Target, molybdopterin converting factor subunit 1 from unclassified Euryarchaeota: MMQVQVRLFATYREIVGAGQLAWTLRDGTTVGQLVEAVLAKYPRLVGHGNRMLLAVNHEVVRSESVLREGDEVALLPPVSGGAR

Starting binder, a nanobody: QVQLVESGGALVQPGGSLRLSCAASGFTVSSSMMRWYRQAPGKEREWVATITSGDGSTAYEDSVKGRFTISRDDARNTVYLQMNSLKPEDTAVYYCAKLVFSRSRYYVHDSWGQGTQVTVSS

Here is the predicted structure of the unmutated complex.
Amino acid sequence: MMQVQVRLFATYREIVGAGQLAWTLRDGTTVGQLVEAVLAKYPRLVGHGNRMLLAVNHEVVRSESVLREGDEVALLPPVSGGAR
Amino acid sequence: QVQLVESGGALVQPGGSLRLSCAASGFTVSSSMMRWYRQAPGKEREWVATITSGDGSTAYEDSVKGRFTISRDDARNTVYLQMNSLKPEDTAVYYCAKLVFSRSRYYVHDSWGQGTQVTVSS
Repeated sequence: MMQVQVRLFATYREIVGAGQLAWTLRDGTTVGQLVEAVLAKYPRLVGHGNRMLLAVNHEVVRSESVLREGDEVALLPPVSGGAR
Repeated sequence: QVQLVESGGALVQPGGSLRLSCAASGFTVSSSMMRWYRQAPGKEREWVATITSGDGSTAYEDSVKGRFTISRDDARNTVYLQMNSLKPEDTAVYYCAKLVFSRSRYYVHDSWGQGTQVTVSS
């Protein structure tokens, strides 16, 4: 088992009621698997045409990236004021 | 190619029941998080129900708990929404959605079907 920190900003912070969550995962868990676990608990984070950007330790990552103990995972809403 | 086709929408009276179907192709429904959304006239699309990949755990928006049931049939590759005790406020276009992770971009979003109209009116 390993623990990661999930950072939530702006609208996501409001939906969850917190800016950061500790998440316990099995070793070898990917970013994509973490996102599914988060969305199972907080289903309103993605929907209505919104995109969620994925970053680990301040770097944009693919969903297949494997998480490590102590990683900081940021879930970022679409930027305001433009098409993506 | 991912494709989602909703069906089963109809005009029903208050208190009635309806089952929506979402036939999927290009992926296996049990390997993806599948969701139902709805959009009433003049309102934003809202989340209704989720069934998780793998174990099939479910979650529901508060106003539909106890009335709606999301399920899936892995052999038919189909997701269902059973709607009971229907109310006029359930009138909406209902959309089936699959969670998608972009391979060429670093983001996640829902992929939607075309929707099926449900109208609850006496």

The site on the target has a helical part with hydrophobic Val35 and Leu39 beside acidic Glu36, a loop from Val46 to Arg51, a strand from Met52 to Leu54, and another loop from Val60 to Glu64. The binder's CDR3 pairs with the strand through backbone hydrogen bonds, while CDR1, CDR2 and framework residues meet the helical part and the first loop.

Residues are numbered sequentially along each chain, without an antibody scheme. All structures and binding outcomes here are computed predictions, and none comes from an assay. Each mutant is built on and compared with the current lead, the best binder so far.

## Mutant 1

Q: Binder Ser53 hydrogen-bonds to target Glu36, while binder Tyr106 pairs with the backbone of target Leu54 and covers Val60, Val61 and Arg62. How does S53Y/Y106P affect recognition?

A: Predicted recognition suffers, and the starting design stays. Both hydrogen bonds survive, but the proline rests on target Leu53 and Val60 without reaching Val61 or Arg62. Losing the ring's coverage is a plausible cause, though either edit could be responsible.

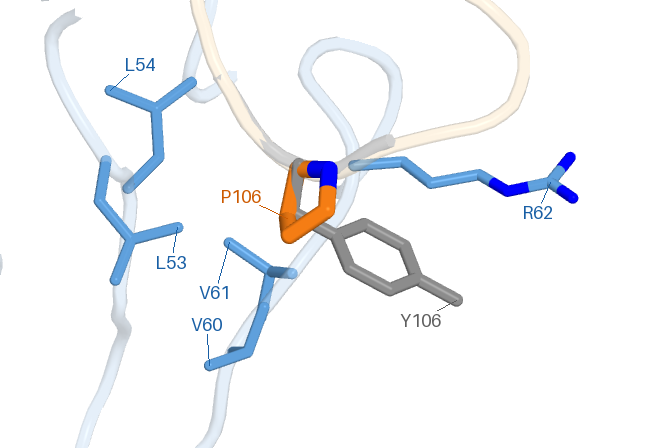
Y106P beside target Leu53, Leu54 and Val60 to Arg62, with the old side chain gray, the new one orange and target residues blue. Dashes in these pictures mark polar contacts in a single prediction; the text counts only contacts that most of the models share.

## Mutant 2

Q: In the binder's CDR3, Leu99 lies against target Leu39, and the backbone of Arg103 bonds to target Arg62. Does L99K/R103S hold on more tightly?

A: Seemingly not; its predicted grip loosens greatly. No reliable bound arrangement emerges, so there are no new contacts to inspect. A charged lysine facing a hydrophobic leucine is the likelier culprit.

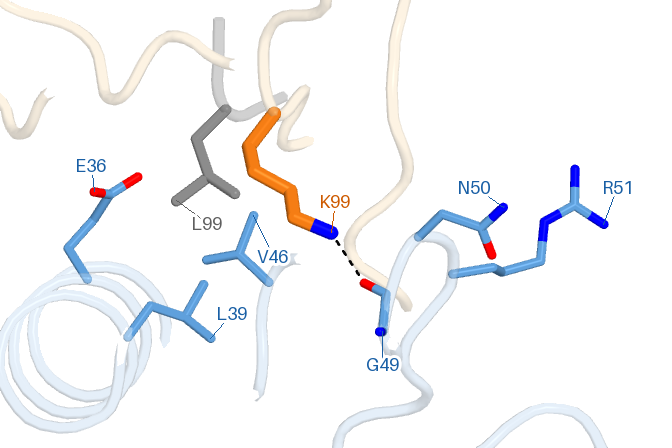
L99K with target Glu36, Leu39, Val46 and Arg51.

## Mutant 3

Q: Binder Met33, in CDR1, spans target Glu36, Leu39 and Ala40. Binder Val108, in CDR3, touches target Met52 and pairs with its backbone. Is it true that M33T/V108I would impair recognition?

A: True, recognition is predicted to be severely impaired, and the binder cannot be placed with confidence. Threonine may be too short and polar for the helix, isoleucine too bulky beside the strand, or both.

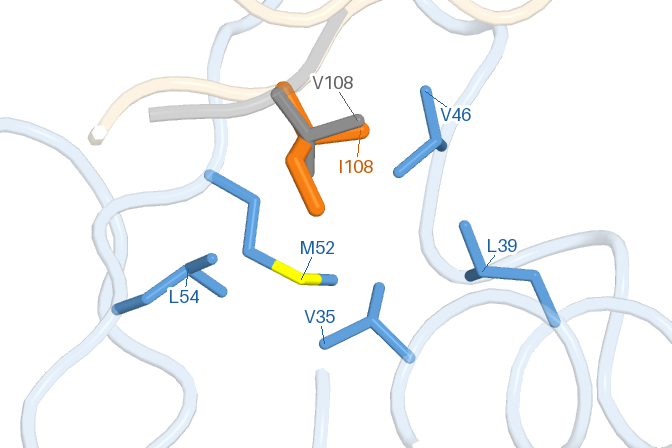
V108I with target Val35, Leu39, Val46, Met52 and Leu54.

## Mutant 4

Q: Binder Phe101 nestles among target Gly32, Val35, Glu36, Leu54 and Ser63, and binder Tyr107 lies on target Arg51 and Leu53. Does the CDR3 pair F101Y/Y107E leave binding intact?

A: Yes, predicted binding is essentially untouched, and the current lead stays. The tyrosine hydrogen-bonds to the backbone of target Gly32 but loses Val35 and Glu36, while the glutamate forms a salt bridge with target Arg51. The new polar bonds may only repay the cost of shedding water.

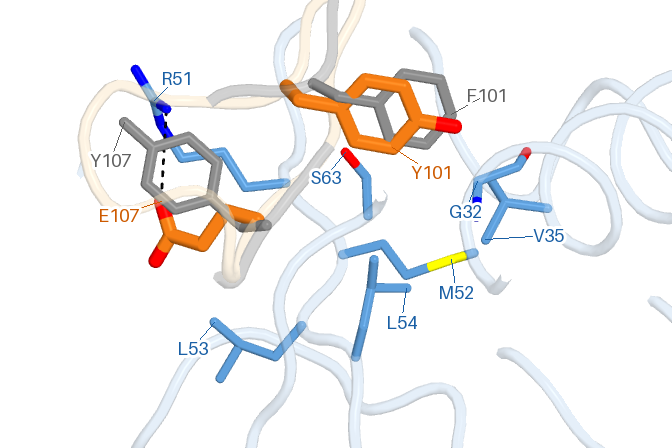
F101Y/Y107E with target Gly32, Val35, Arg51, Leu53 and Ser63.

## Mutant 5

Q: Binder Met33 and Phe101 both lean on the target helix around Glu36. What does M33S/F101T do to recognition?

A: Predicted recognition suffers badly, leaving no dependable model of the complex. Two large hydrophobic side chains become small polar ones, which probably strips away much of the packing on the helix.

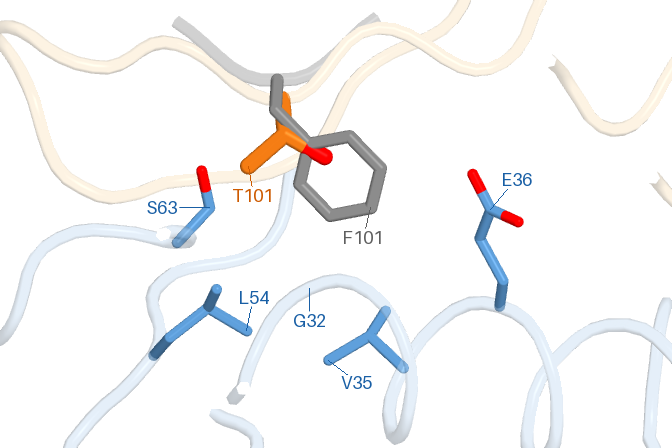
F101T with target Gly32, Val35, Glu36, Leu54 and Ser63.

## Mutant 6

Q: Binder Val108 meets target Met52 through both packing and a backbone hydrogen bond. Does V108A hold on more tightly?

A: Seemingly yes; predicted binding improves, and V108A enters the current lead. Alanine gives up the packing but keeps the hydrogen bond. A smaller side chain may let the two backbones pair with less crowding.

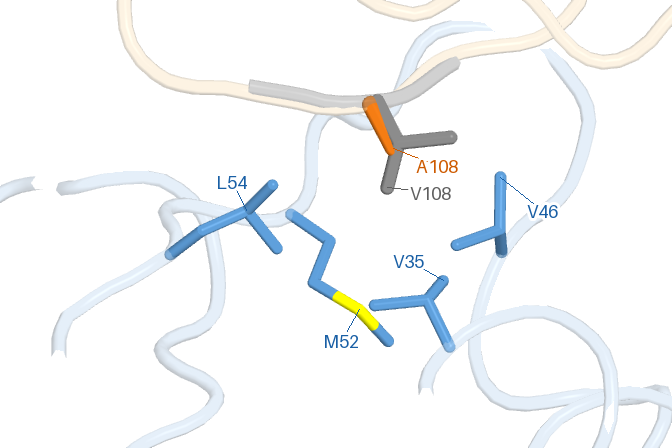
V108A with target Val35, Val46, Met52 and Leu54.

## Mutant 7

Q: In the current lead's CDR3, Arg105 has no lasting target contact, and Ala108 pairs with target Met52. R105Y/A108V would impair recognition: true or not?

A: True, modelled recognition is impaired. The tyrosine reaches target Arg51 and Leu53, but the valine loses the Met52 bond and touches target His48, which also bonds to the backbone of binder Arg45. The binder appears to shift, and the added contacts probably cannot replace the strand pairing.

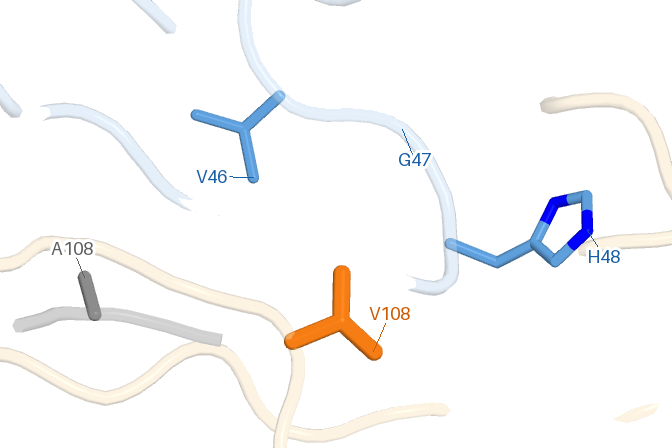
A108V with target Val46, Gly47 and His48, the old binder overlaid on the new pose.

## Mutant 8

Q: The backbone of binder Arg103 bonds to target Arg62, and binder Tyr107 now rests on target Arg51. Does R103S/Y107Q leave binding intact?

A: Yes, and predicted binding improves, so both edits are carried forward. The serine sits against target Arg62, and the glutamine runs along target Arg51, Met52 and Leu53. Less positive charge near an arginine may help, as may a flexible side chain along the strand, but the two effects cannot be separated.

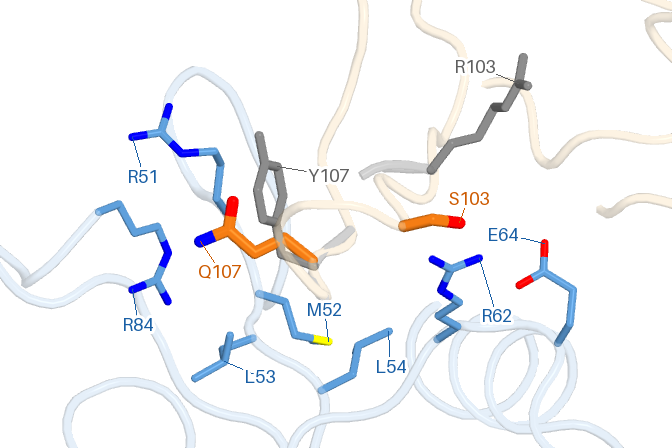
R103S/Y107Q with target Arg51 to Leu54, Arg62 and Glu64.

## Mutant 9

Q: Binder Tyr106 pairs with target Leu54 and covers Val60 to Arg62, while binder Gln107 follows target Arg51 to Leu53. Can you work out the effect of Y106W/Q107Y on recognition?

A: Predicted recognition suffers greatly. The tryptophan moves to target Arg51, abandoning Leu54 and the Val60 loop. The new tyrosine pairs with the backbone of target Met52 and touches Val35 and Leu39. CDR3 seems to have slipped out of register along the strand.

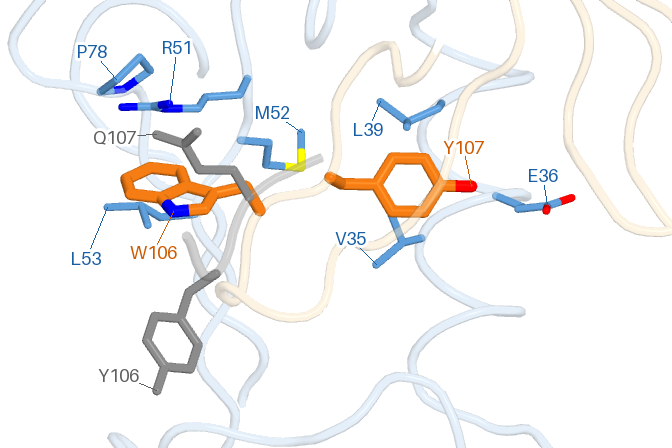
Y106W/Q107Y with target Val35, Leu39, Arg51 and Met52, the old binder overlaid on the new pose.

## Mutant 10

Q: Binder Leu99 touches target Leu39, and binder Tyr106 links target Leu54 with the Val60 loop. Does L99F/Y106W hold on more tightly?

A: Seemingly not; its computed grip is far looser. The tryptophan keeps the tyrosine's contacts, and the phenylalanine adds target Val35 and Val46. However, binder Met33, Ser103 and Gln107 lose target Ala40, Arg62 and Met52, respectively. The extra bulk may prop the surfaces apart.

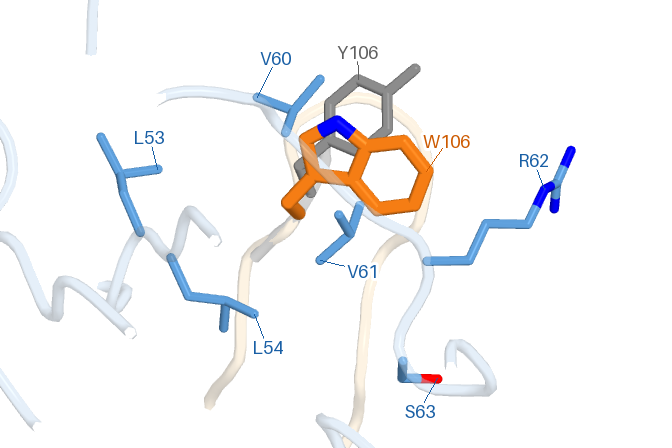
Y106W with target Leu53, Leu54 and Val60 to Ser63.

## Mutant 11

Q: Binder Arg35, in CDR1, hydrogen-bonds to the backbone of target Pro43 and Val46. Binder Asp110, in CDR3, only grazes target Val46 and Gly47. Is it true that R35Y/D110G would impair recognition?

A: True, the predicted loss is large, and no convincing complex forms. Tyrosine probably cannot copy arginine's way of bridging backbone carbonyls, and glycine may also make CDR3 floppier.

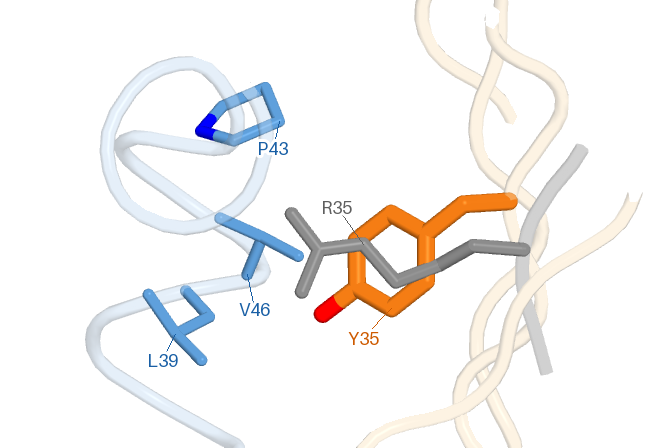
R35Y with target Leu39, Pro43 and Val46.

## Mutant 12

Q: Binder Ser102, in CDR3, makes no consistent contact with the target. Does S102D leave binding intact?

A: Yes, predicted binding is essentially unchanged, and the edit is not kept. The aspartate merely brushes target Arg51. Opposite charges presumably offer little when they meet so loosely.

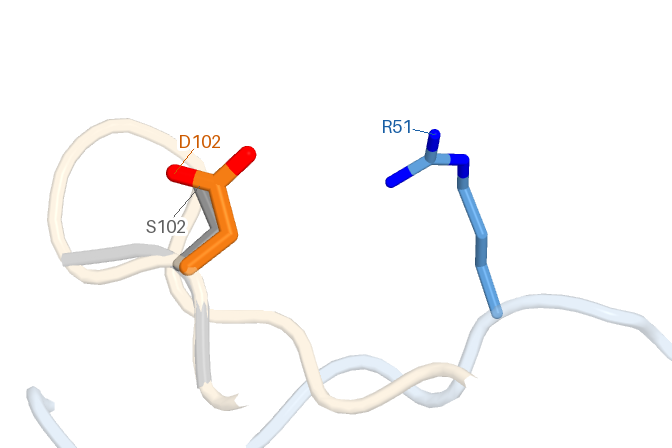
S102D with target Arg51.

## Mutant 13

Q: Binder Ala108 holds the backbone of target Met52. How does A108V alone affect recognition?

A: Recognition suffers in the prediction. Valine keeps the hydrogen bond and adds packing against target Val35 and Met52, so lost contacts do not explain the result. As in mutant 6, alanine is preferred, perhaps because space is tight.

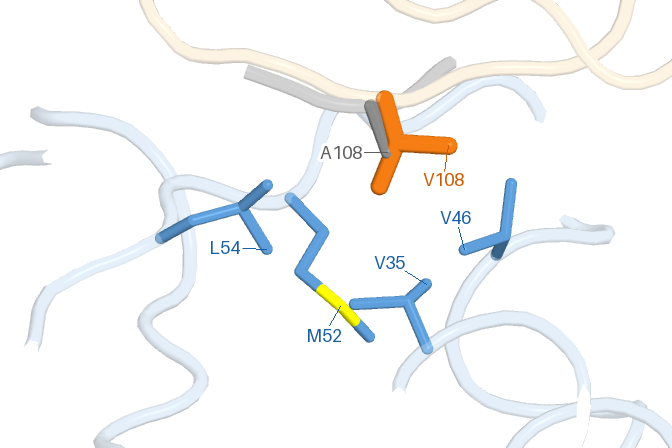
A108V with target Val35, Val46, Met52 and Leu54.

## Mutant 14

Q: Binder Ser53, in CDR2, hydrogen-bonds to target Glu36. Does S53P hold on more tightly?

A: Seemingly not; its modelled grip loosens. Proline only skims target Glu36 and has no hydrogen-bond donor to offer the carboxylate, which likely accounts for the drop.

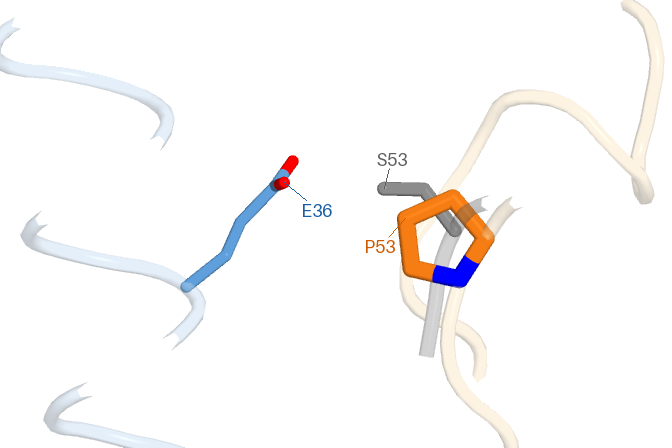
S53P with target Glu36.

## Mutant 15

Q: Binder Met33 covers target Glu36, Leu39 and Ala40, and binder Ser103 touches target Arg62. M33L/S103R would impair recognition: true or not?

A: Not true; predicted recognition stays steady, and the current lead is retained. Leucine keeps target Glu36 and Leu39 but loses Ala40. The arginine gains a backbone hydrogen bond to target Arg62 and a salt bridge with Glu64. Repulsion may cancel these gains, since binder Arg103 and Arg105 now lie near target Arg62 and Arg51, respectively.

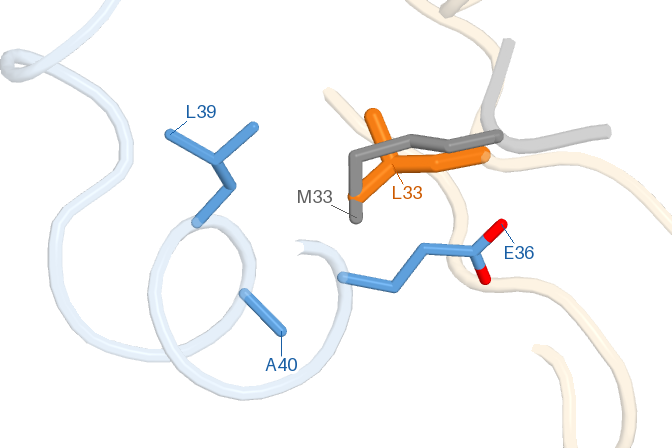
M33L with target Glu36, Leu39 and Ala40.

## Mutant 16

Q: Binder Leu99 sits against Leu39 on the target helix. Does L99H leave binding intact?

A: No, it sharply impairs predicted binding, and the binder finds no trustworthy position. Histidine is probably too polar, or poorly shaped, for this hydrophobic patch. This single edit also supports a role for position 99 in the losses of mutants 2 and 10.

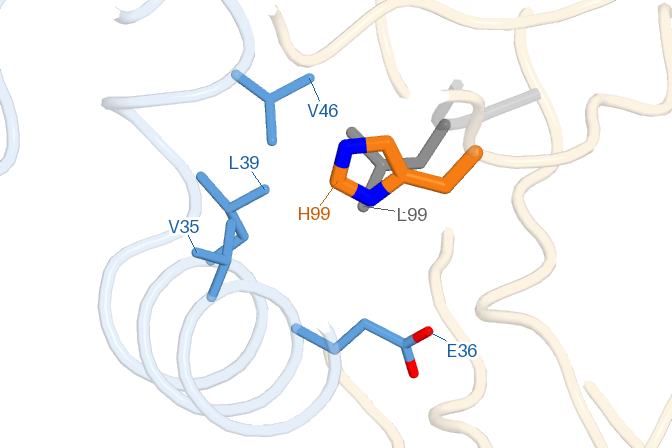
L99H with target Val35, Glu36, Leu39 and Val46.

## Mutant 17

Q: Binder Ser103 touches target Arg62, while binder Tyr106 covers target Val60 to Arg62 and pairs with Leu54. What effect does S103D/Y106A have on recognition?

A: Predicted recognition suffers. The aspartate gains hydrogen bonds to target Ser63. The alanine still pairs with target Leu54 but covers only Val60, and binder Gln107 loses target Met52. As in mutant 1, removing the ring may be the costly step.

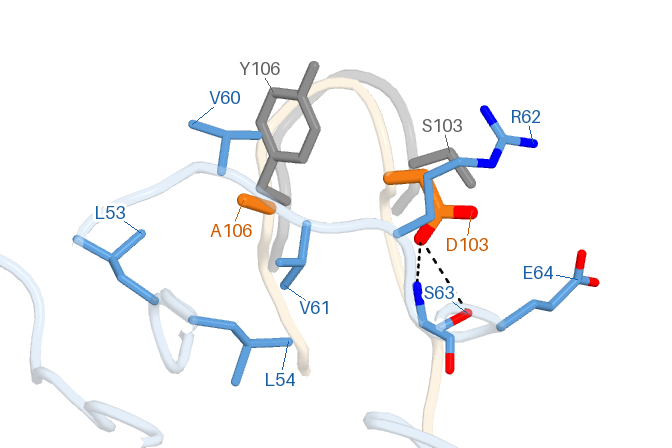
S103D/Y106A with target Leu54 and Val60 to Glu64.

## Mutant 18

Q: In the current lead, Phe101 fits among target Gly32, Val35, Leu54 and Ser63. Does F101Q hold on more tightly?

A: Seemingly not; its grip is expected to loosen. Glutamine retains only target Gly32, bonding to its backbone. Binder Tyr106 trades its target Leu54 bond and Val60 contact for target Val31 and Val35, while binder Arg105 reaches target Val60. The ring at 101 therefore seems to help organise the neighbouring CDR3 residues.

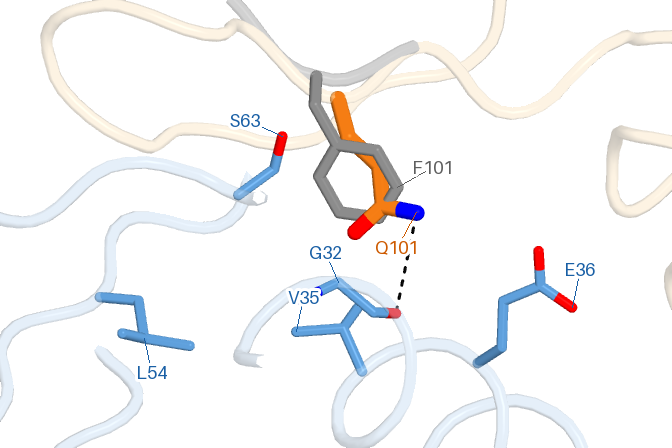
F101Q with target Gly32, Val35, Glu36, Leu54 and Ser63.

## Mutant 19

Q: Binder Ser53 hydrogen-bonds to target Glu36, and binder His109, in CDR3, lies against target Arg51. Is it true that S53P/H109Y would impair recognition?

A: Not true; predicted recognition improves, and both edits join the current lead. The proline rests on target Glu36 without a hydrogen bond, and the tyrosine keeps the contact with target Arg51. Because S53P alone is unfavourable in the same background, the gain points to H109Y, by itself or in concert with the proline. Tyrosine's larger ring may be a better partner for arginine's flat, charged end.

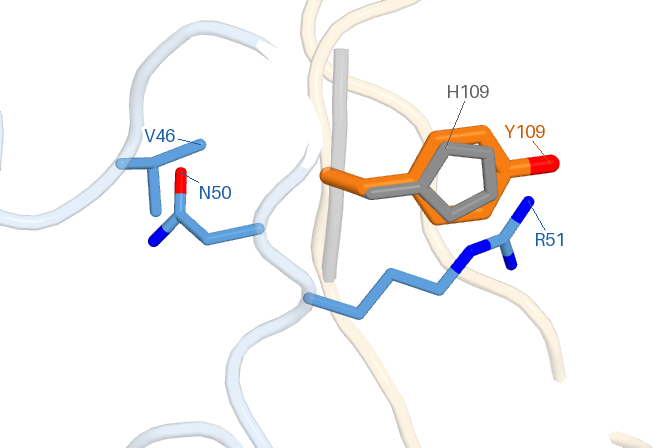
H109Y with target Val46, Asn50 and Arg51.

## What this target wants

The best design overall is mutant 19, which carries S53P/R103S/Y107Q/V108A/H109Y. Its interface is modelled with confidence, and it is predicted to bind far better than the starting nanobody.

Final binder: QVQLVESGGALVQPGGSLRLSCAASGFTVSSSMMRWYRQAPGKEREWVATITPGDGSTAYEDSVKGRFTISRDDARNTVYLQMNSLKPEDTAVYYCAKLVFSSSRYQAYDSWGQGTQVTVSS

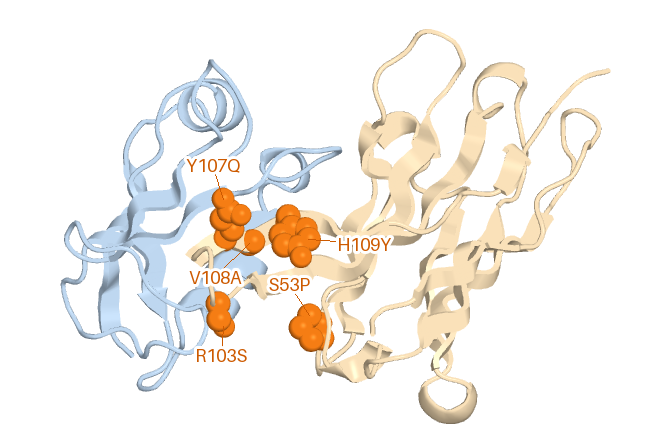
The whole final complex, with the target pale blue, the binder pale orange and the side chains that differ from the start as orange spheres.

On the target helix, the predictions favour hydrophobic binder residues of fitting size: leucine at 99, an aromatic ring at 101, and methionine or perhaps leucine at 33. Nearby, binder Arg35 and Tyr37 hydrogen-bond to the target backbone around Val46, supported by packing from binder Trp47 and Trp112. Of those anchors only Arg35 is tested, and only in a pair of edits.

Along the strand, they favour keeping binder positions 106 and 108 paired with target Leu54 and Met52, with tyrosine at 106 to cover the adjacent loop and a small alanine at 108. Around target Arg51 and Arg62, they favour binder Tyr109 and the combination of Ser103 and Gln107. At binder position 53, serine's hydrogen bond appears useful, and proline comes out ahead only alongside Tyr109.

The predictions argue against polar or bulkier residues at binder position 99, removing the rings at 101 or 106, enlarging 108, and shifting the strand register. Added contacts alone are a poor guide, since neither mutant with a new salt bridge improves predicted binding, and several with extra packing fare worse.